# Mutations in a minibinder against a DUF3572 protein

A tryptophan, following a glycine in an alanine- and leucine-rich helix, marks the site studied on this DUF3572 domain-containing protein from Erythrobacteraceae. The starting binder had 70 residues and two helices. All structures and effects described here are model predictions, plausible but untested by experiment.

Target: MLFSLVTCGYLTIRNQGKDSVYVASEQAGALALAALGWILSDERRAQRFLDLTGLSPDGLRAAIGEASTHRAVFEFLESHEPDLIAAAEAQGVPPETLIRAGQELSR

Starting binder: QEENEEEEESKKMKKAFKRIMKDAMKEVKEEVLKIIEKSAEEDGNGEKEKEFLKRQKKFFKNMYIKIMKN

Here is the predicted structure of the unmutated complex.
């Protein structure tokens, strides 16, 4: 079963069983917010994210829709490979999907 | 006394993270619904995007539960 816009990268991979990833720009924000959810699910990890970004919890809440916040999420994960791998596993996607999403937001 | 203060700070942080999670889930839902609407207009195929949204809702619910259990 194939999806066209939302899942054209990683659902196509799932259907073919290959490691071919593509992230549409419309999905990068949704992937960032899901990864943020993973970051916040562990208190120590969440505190590291807040410390790194200089955001307070209220500041983060106000900024969740900002592209800069979405980029910061991907930068946080990419700076610490075990977190990137774990976040991707929690979402059921290859780590390359999160890397591609960060690249899309940096365009 | 200090342990009670640390426990209160941790509860405040967890409460703040739960609020952020709720806002994030709402934002993802809104963005995915826009994509579903656009896909339906272009190729008439909204069912796969609806399944993606269902998976995202489950994912956020699981993350929310993890915070509640810490």
């Amino acid at each position: 079963m194939l999806f066209s816009l939302v899942t054209c990268g990683y659902l196509t991979i799932r259907n073919q069983g290959k490691d071919s990833v593509y992230v549409a720009s419309e999905q990068a924000g949704a992937l960032a917010l899901a990864a943020l959810g993973w970051i916040l699910s562990d208190e120590r990890r969440a505190q590291r994210f807040l410390d790194l970004t200089g955001l307070s919890p209220d500041g983060l809440r106000a900024a969740i829709g900002e592209a800069s916040t979405h980029r910061a999420v991907f930068e946080f994960l990419e700076s610490h490979e075990p977190d990137l791998i774990a976040a991707a596993e929690a979402q059921g996607v290859p780590p390359e999907t999160l890397i591609r999403a960060g690249q899309e937001l940096s365009r | 006394q200090e342990e009670n203060e640390e426990e209160e700070e941790s509860k405040k942080m967890k409460k703040a993270f739960k609020r952020i999670m709720k806002d994030a889930m709402k934002e993802v839902k809104e963005e995915v619904l826009k994509i579903i609407e656009k896909s339906a207009e272009e190729d008439g195929n909204g069912e796969k995007e609806k399944e993606f949204l269902k998976r995202q809702k489950k994912f956020f619910k699981n993350m929310y539960i993890k915070i509640m259990k810490n």

Each mutant was made from the current lead, the best design up to that point, and compared with it. Mutations always refer to the binder.

## 1. I35T+N45D+F52Y

With I35T+N45D+F52Y, computed binding rose sharply, and this mutant became the current lead. In the second helix, F52 had touched target T7 and Y10, whereas Y52 lay against C8, Y10 and L11. Binder residue 35 moved from target E26 and Q27 to Y10, and loop residue 45 remained without a stable partner. A better fit around target Y10 may explain the gain, though no single mutation could be credited.

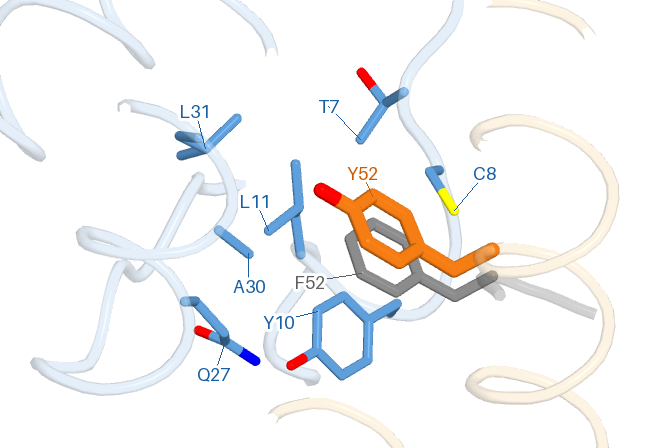
F52Y near target C8, Y10 and L11, with the old side chain gray, the new one orange and target residues blue. Dashes in these pictures mark polar contacts in a single prediction; the discussion ignores those that don't recur across predictions.

## 2. S10F+F60H+K66Y

S10F+F60H+K66Y was expected to hurt badly. No reliable complex emerged, so the new contacts were unknown. The mutations removed a hydrogen-bonding serine beside target E43, put a polar ring where F60 had met target A34, and replaced the lysine against target S41.

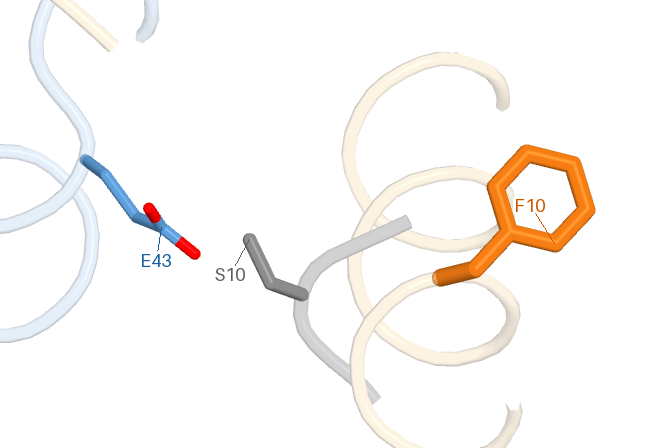
S10F near target E43, overlaid on the lead's pose.

## 3. K66Y

K66Y alone sent computed binding far down, again without a dependable placement. It was therefore sufficient for a loss like the preceding one. A rigid ring may fit poorly where the flexible lysine had rested on target S41.

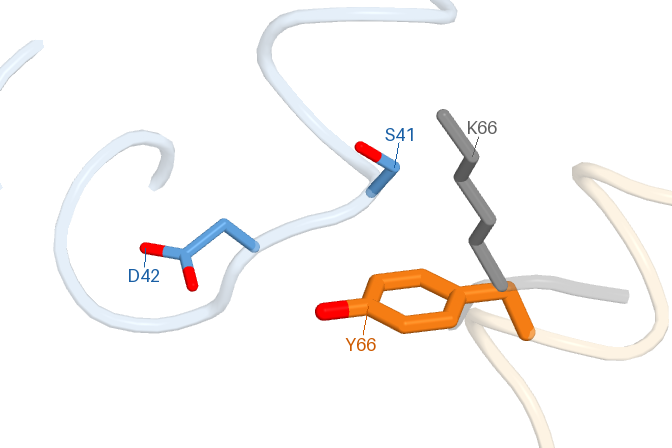
K66Y near target S41 and D42.

## 4. N70E

N70E left computed binding about level and was not kept. The terminal asparagine had grazed target S41 and D42. Glutamate touched D42 and hydrogen-bonded to the E43 backbone, but repulsion from both acidic residues may have cancelled the benefit.

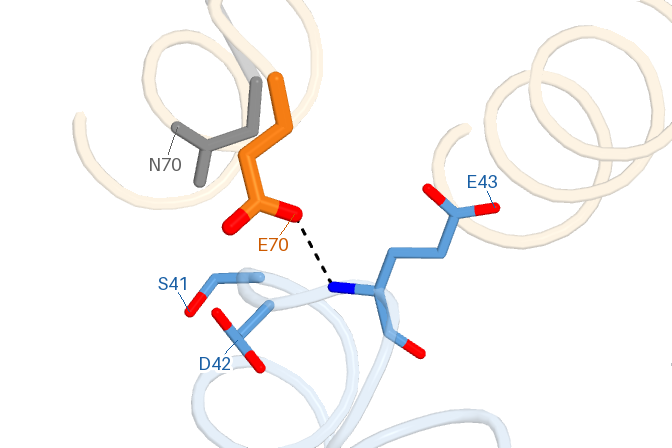
N70E near target S41, D42 and E43.

## 5. F59S

Computed binding fell steeply with F59S. The second-helix phenylalanine had nestled among target A34, W38, A90 and Q91. Serine offered only a hydrogen bond to the A90 backbone, and the binder shifted, losing contacts with target C8, G9 and part of its hold on S41. The ring's nonpolar bulk apparently helped seat the whole binder.

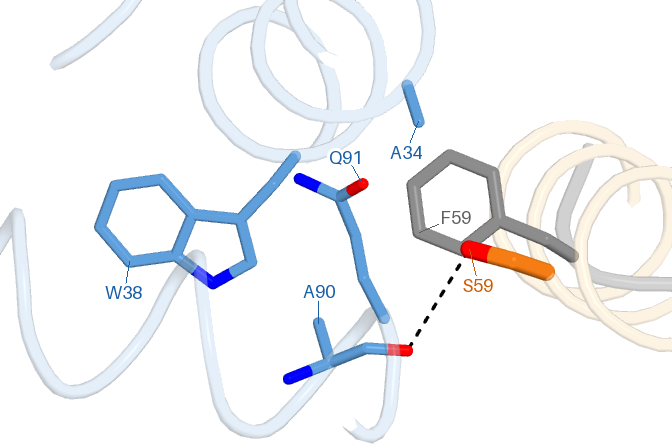
F59S near target A34, W38, A90 and Q91.

## 6. E49D+F59Y+N70R

E49D+F59Y+N70R was expected to hurt. Y59 hydrogen-bonded to the backbone of target A34 but lost the contact with W38. The shorter D49 only brushed target Y10, which E49 had lain against, and R70 found no lasting partner. Either weakened contact could have contributed.

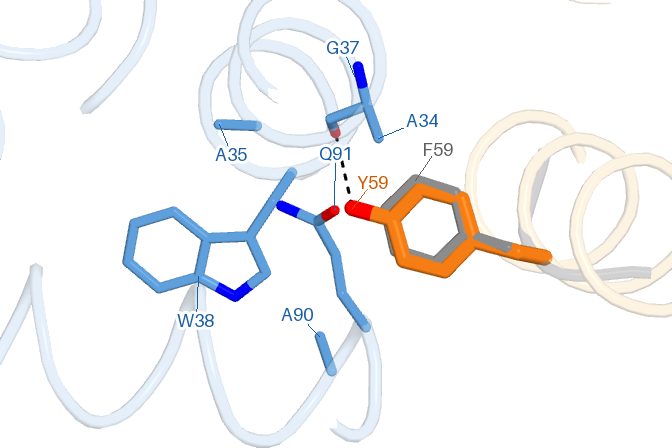
F59Y near target A34, W38, A90 and Q91.

## 7. K48R+Y52E+F59Y

Computed binding went down with K48R+Y52E+F59Y. R48 left target G9, and E52 gave up the tyrosine's contacts with target C8, Y10 and L11. Y59 again traded target W38 for a backbone hydrogen bond, suggesting that its hydroxyl displaced the ring, although F59Y was never tested alone.

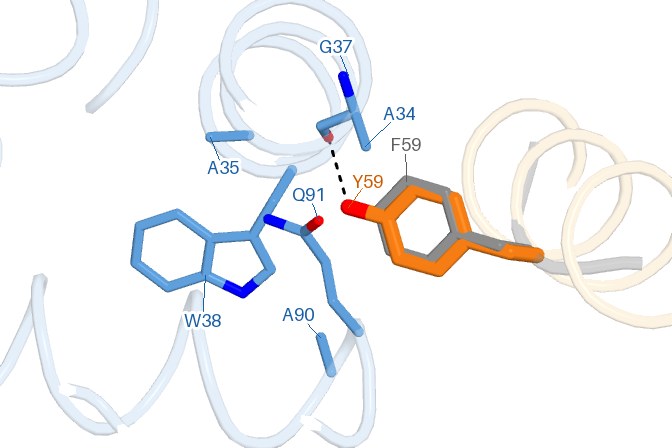
F59Y near target A34, G37, W38 and Q91.

## 8. I20L+M21R+V28K

I20L+M21R+V28K was expected to hurt severely, and the binder could not be placed with certainty. In the first helix, I20 had touched target L40, P57, L60 and R61, M21 had covered G37, L40 and S41, and V28 had met A30 and L33. Adding positive charges against this largely nonpolar surface was a plausible cause.

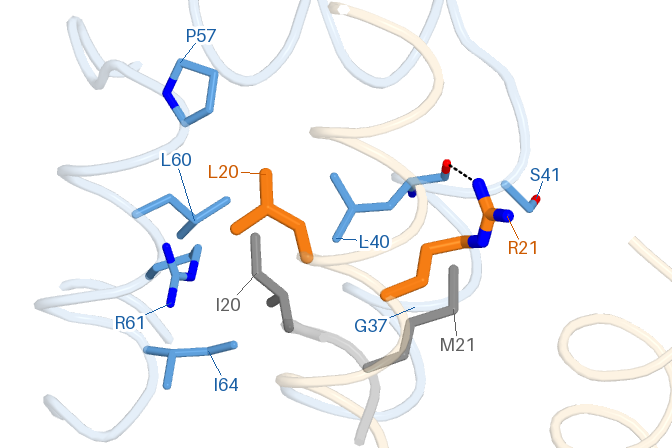
I20L and M21R near target L40, S41, P57 and R61.

## 9. Y52K

Y52K caused a large drop in computed binding and left no trustworthy model of the complex. A slender, charged lysine presumably could not replace the broad ring against target C8, Y10 and L11.

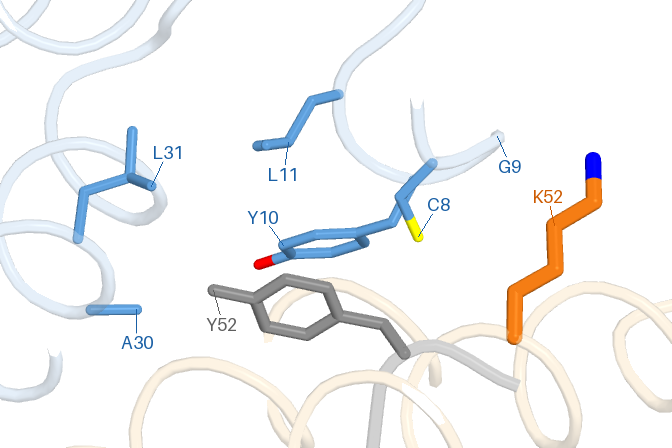
Y52K near target C8, Y10 and L11, overlaid on the lead's pose.

## 10. I20V+M21F+D23E

For I20V+M21F+D23E, computed binding declined. The smaller V20 no longer reached target P57, and F21 kept target G37 and L40 but lost S41. E23 touched target R61 and I64 without the salt bridge that D23 had made to R61. Binder F59 also lost target W38, so the damage could not be traced to one position.

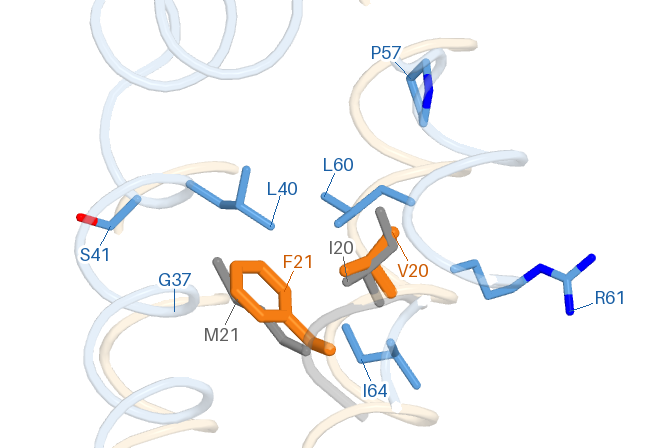
I20V and M21F near target L40, S41, P57 and R61.

## 11. R19Y+F59W+M63N

R19Y+F59W+M63N was expected to hurt greatly and yielded no credible docking arrangement. Removing R19 should have eased repulsion from target R61. However, tryptophan may have overfilled the space beside target W38, and the short, polar asparagine may have failed to cover target G37 and W38 as M63 had.

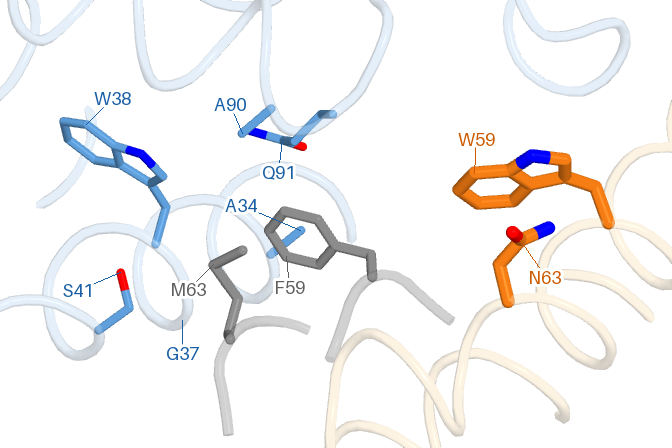
F59W and M63N near target A34, G37 and W38, overlaid on the lead's pose.

## 12. M13W+I20D+Y52L

Computed binding was far lower for M13W+I20D+Y52L. The binder adopted a different orientation, in which D20 exchanged the isoleucine's nonpolar contacts for a salt bridge to target R61. W13 kept the methionine's contact with target P57, hydrogen-bonded to its backbone and reached R61. L52 retained only target L11, and the new bonds evidently did not make up for the losses.

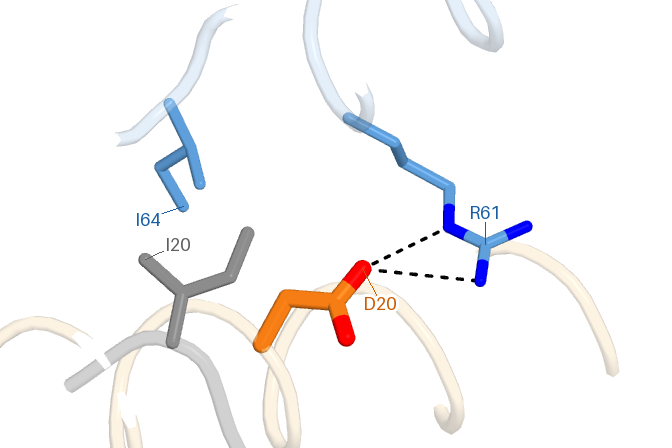
I20D near target R61 and I64, with the lead overlaid on the mutant's pose.

## 13. K48Y+E49V+F60L

K48Y+E49V+F60L drove computed binding steeply down. Y48 lost target G9, and V49 left target Y10 to skim E26 and Q27, while L60 kept target A34 and added L33. The binder shifted and its Y52 came away from target C8 and Y10, a possible source of the loss.

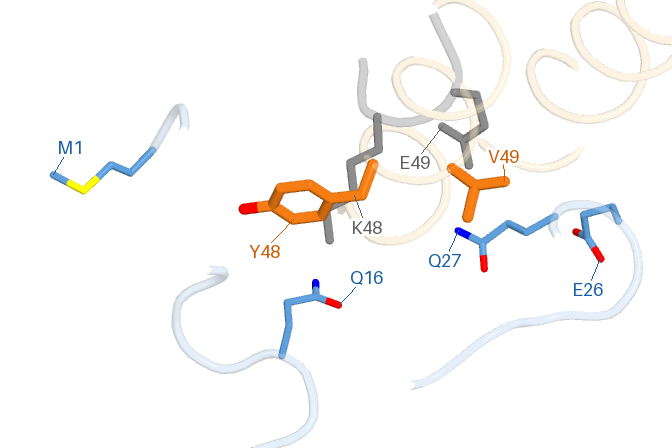
K48Y and E49V near target E26 and Q27, with the lead overlaid on the mutant's pose.

## 14. K48A

K48A was expected to make little difference and was not carried forward. Alanine still touched target G9, suggesting that this contact needed neither the lysine's length nor its charge.

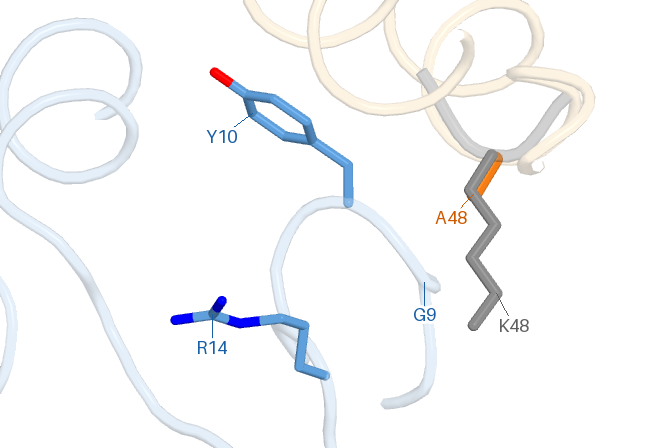
K48A near target G9, Y10 and R14.

## 15. F17S+D23P+Q56E

With F17S+D23P+Q56E, computed binding dropped heavily and no convincing complex formed. Serine removed the ring that had covered target L40, A46 and L50. Proline eliminated the salt bridge to target R61 and may have disrupted the first helix. Q56 had only grazed target A34, making it a less obvious cause.

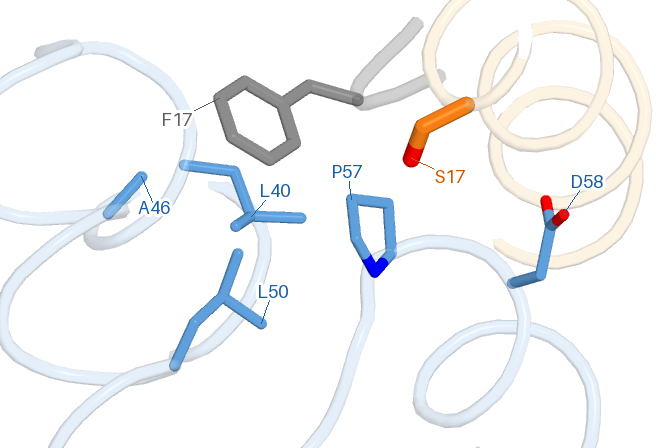
F17S near target L40, A46 and L50, overlaid on the lead's pose.

## 16. M63R

M63R was expected to hurt considerably, leaving the binder's position unresolved. Methionine had lain across target G37, W38 and S41. Glycine's lack of a side chain lets a partner approach closely, so a charged group here may have been costly to bury.

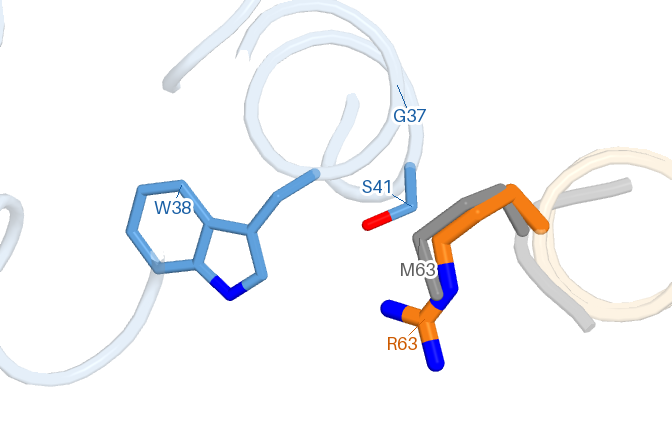
M63R near target G37, W38 and S41.

## 17. Y52F+R55I+F59L

Computed binding went far down with Y52F+R55I+F59L. F52 left target C8, Y10 and L11 for A30, and L59 kept only target Q91. I55 settled against target T7, which arginine had merely brushed, but this apparently could not offset the changes at both aromatic positions.

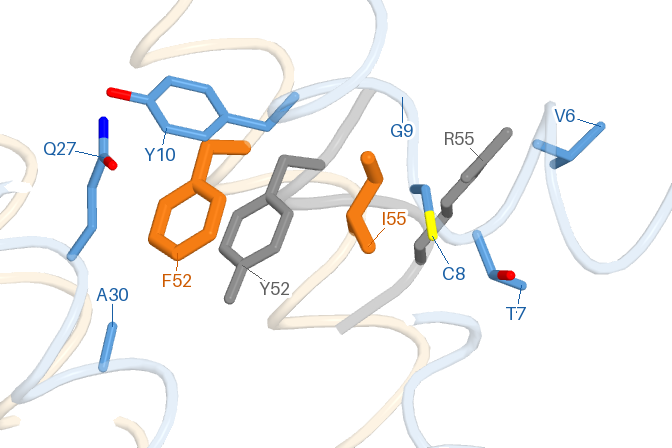
Y52F and R55I near target T7, C8, Y10 and A30.

## 18. I20E

I20E was expected to help, and this mutant became the current lead. Glutamate kept only target P57 from the isoleucine's contacts and lay near the like-charged D58, so local chemistry did not explain the gain. The binder shifted: its M21 gained target A46 and P57, and its F17 exchanged L40 for Q47, while its S10 and M13 lost their partners. The benefit may have come from this reseating of the first helix.

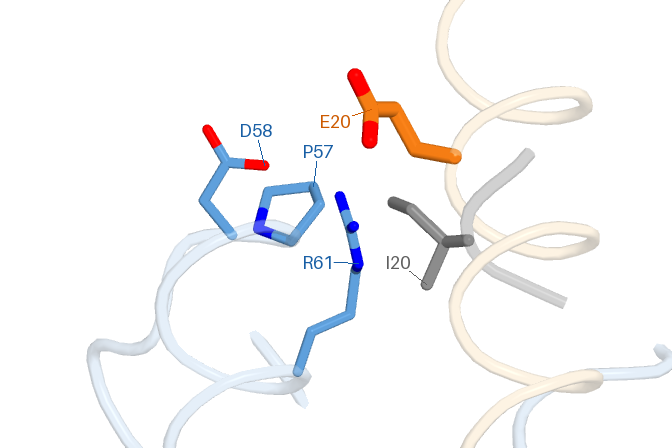
I20E near target P57, D58 and R61, with the previous lead overlaid on the mutant's pose.

## 19. A24I

Computed binding was essentially unchanged by A24I, which was not kept. Alanine had touched only target R61, whereas isoleucine also reached L40, P57 and L60, the patch once covered by binder I20. Losses elsewhere, including binder M21 from target A46 and V28 from L36, may have offset this.

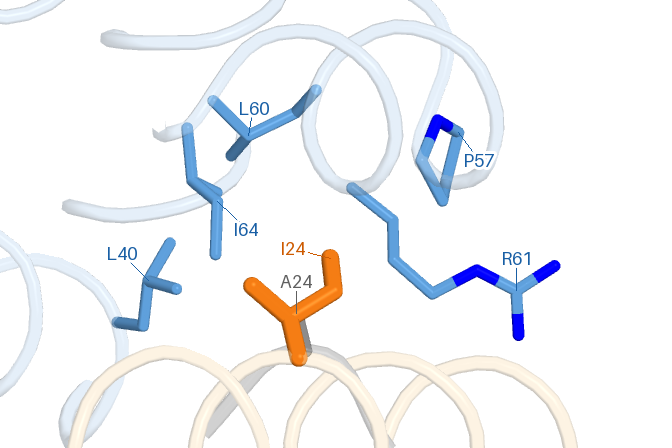
A24I near target L40, P57, L60 and R61.

## What the predictions favor

The best design carried I20E+I35T+N45D+F52Y, and its computed binding was far above that of the starting binder.

Final binder: QEENEEEEESKKMKKAFKREMKDAMKEVKEEVLKTIEKSAEEDGDGEKEKEYLKRQKKFFKNMYIKIMKN

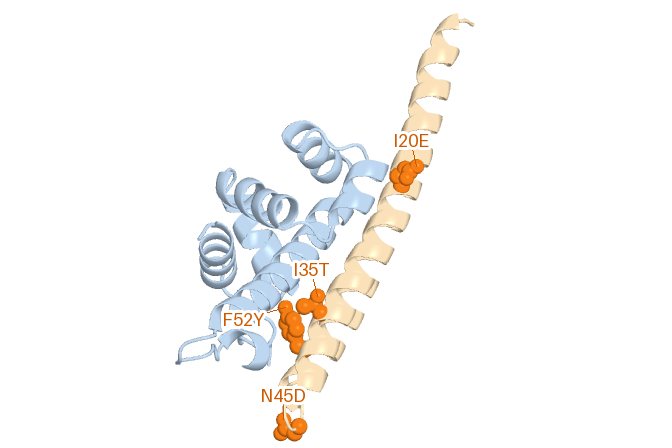
The final complex, with the target pale blue, the binder pale orange and side chains differing from the start shown as orange spheres.

The clearest preferences lay in the binder's second helix. The predictions favored tyrosine at 52 against target C8, Y10 and L11, where it finally also hydrogen-bonded to Q91. They favored phenylalanine at 59 beside target W38, methionine at 63 over G37, and lysine over tyrosine at 66 against S41. Positions 48 and 70 tolerated alanine and glutamate, respectively.

In the first helix, nonpolar F17, M21, M25 and V28 covered the target surface including L33, L40, A46 and L50, and binder E27 formed a salt bridge with target R61, although none was mutated alone. Glutamate was favored at 20, perhaps through the accompanying shift.

The predictions argued against charge at 52 or 63, a small polar residue at 59 and a tyrosine ring at 66. New hydrogen bonds or salt bridges did not rescue mutants that gave up the aromatic contacts around target Y10 and W38.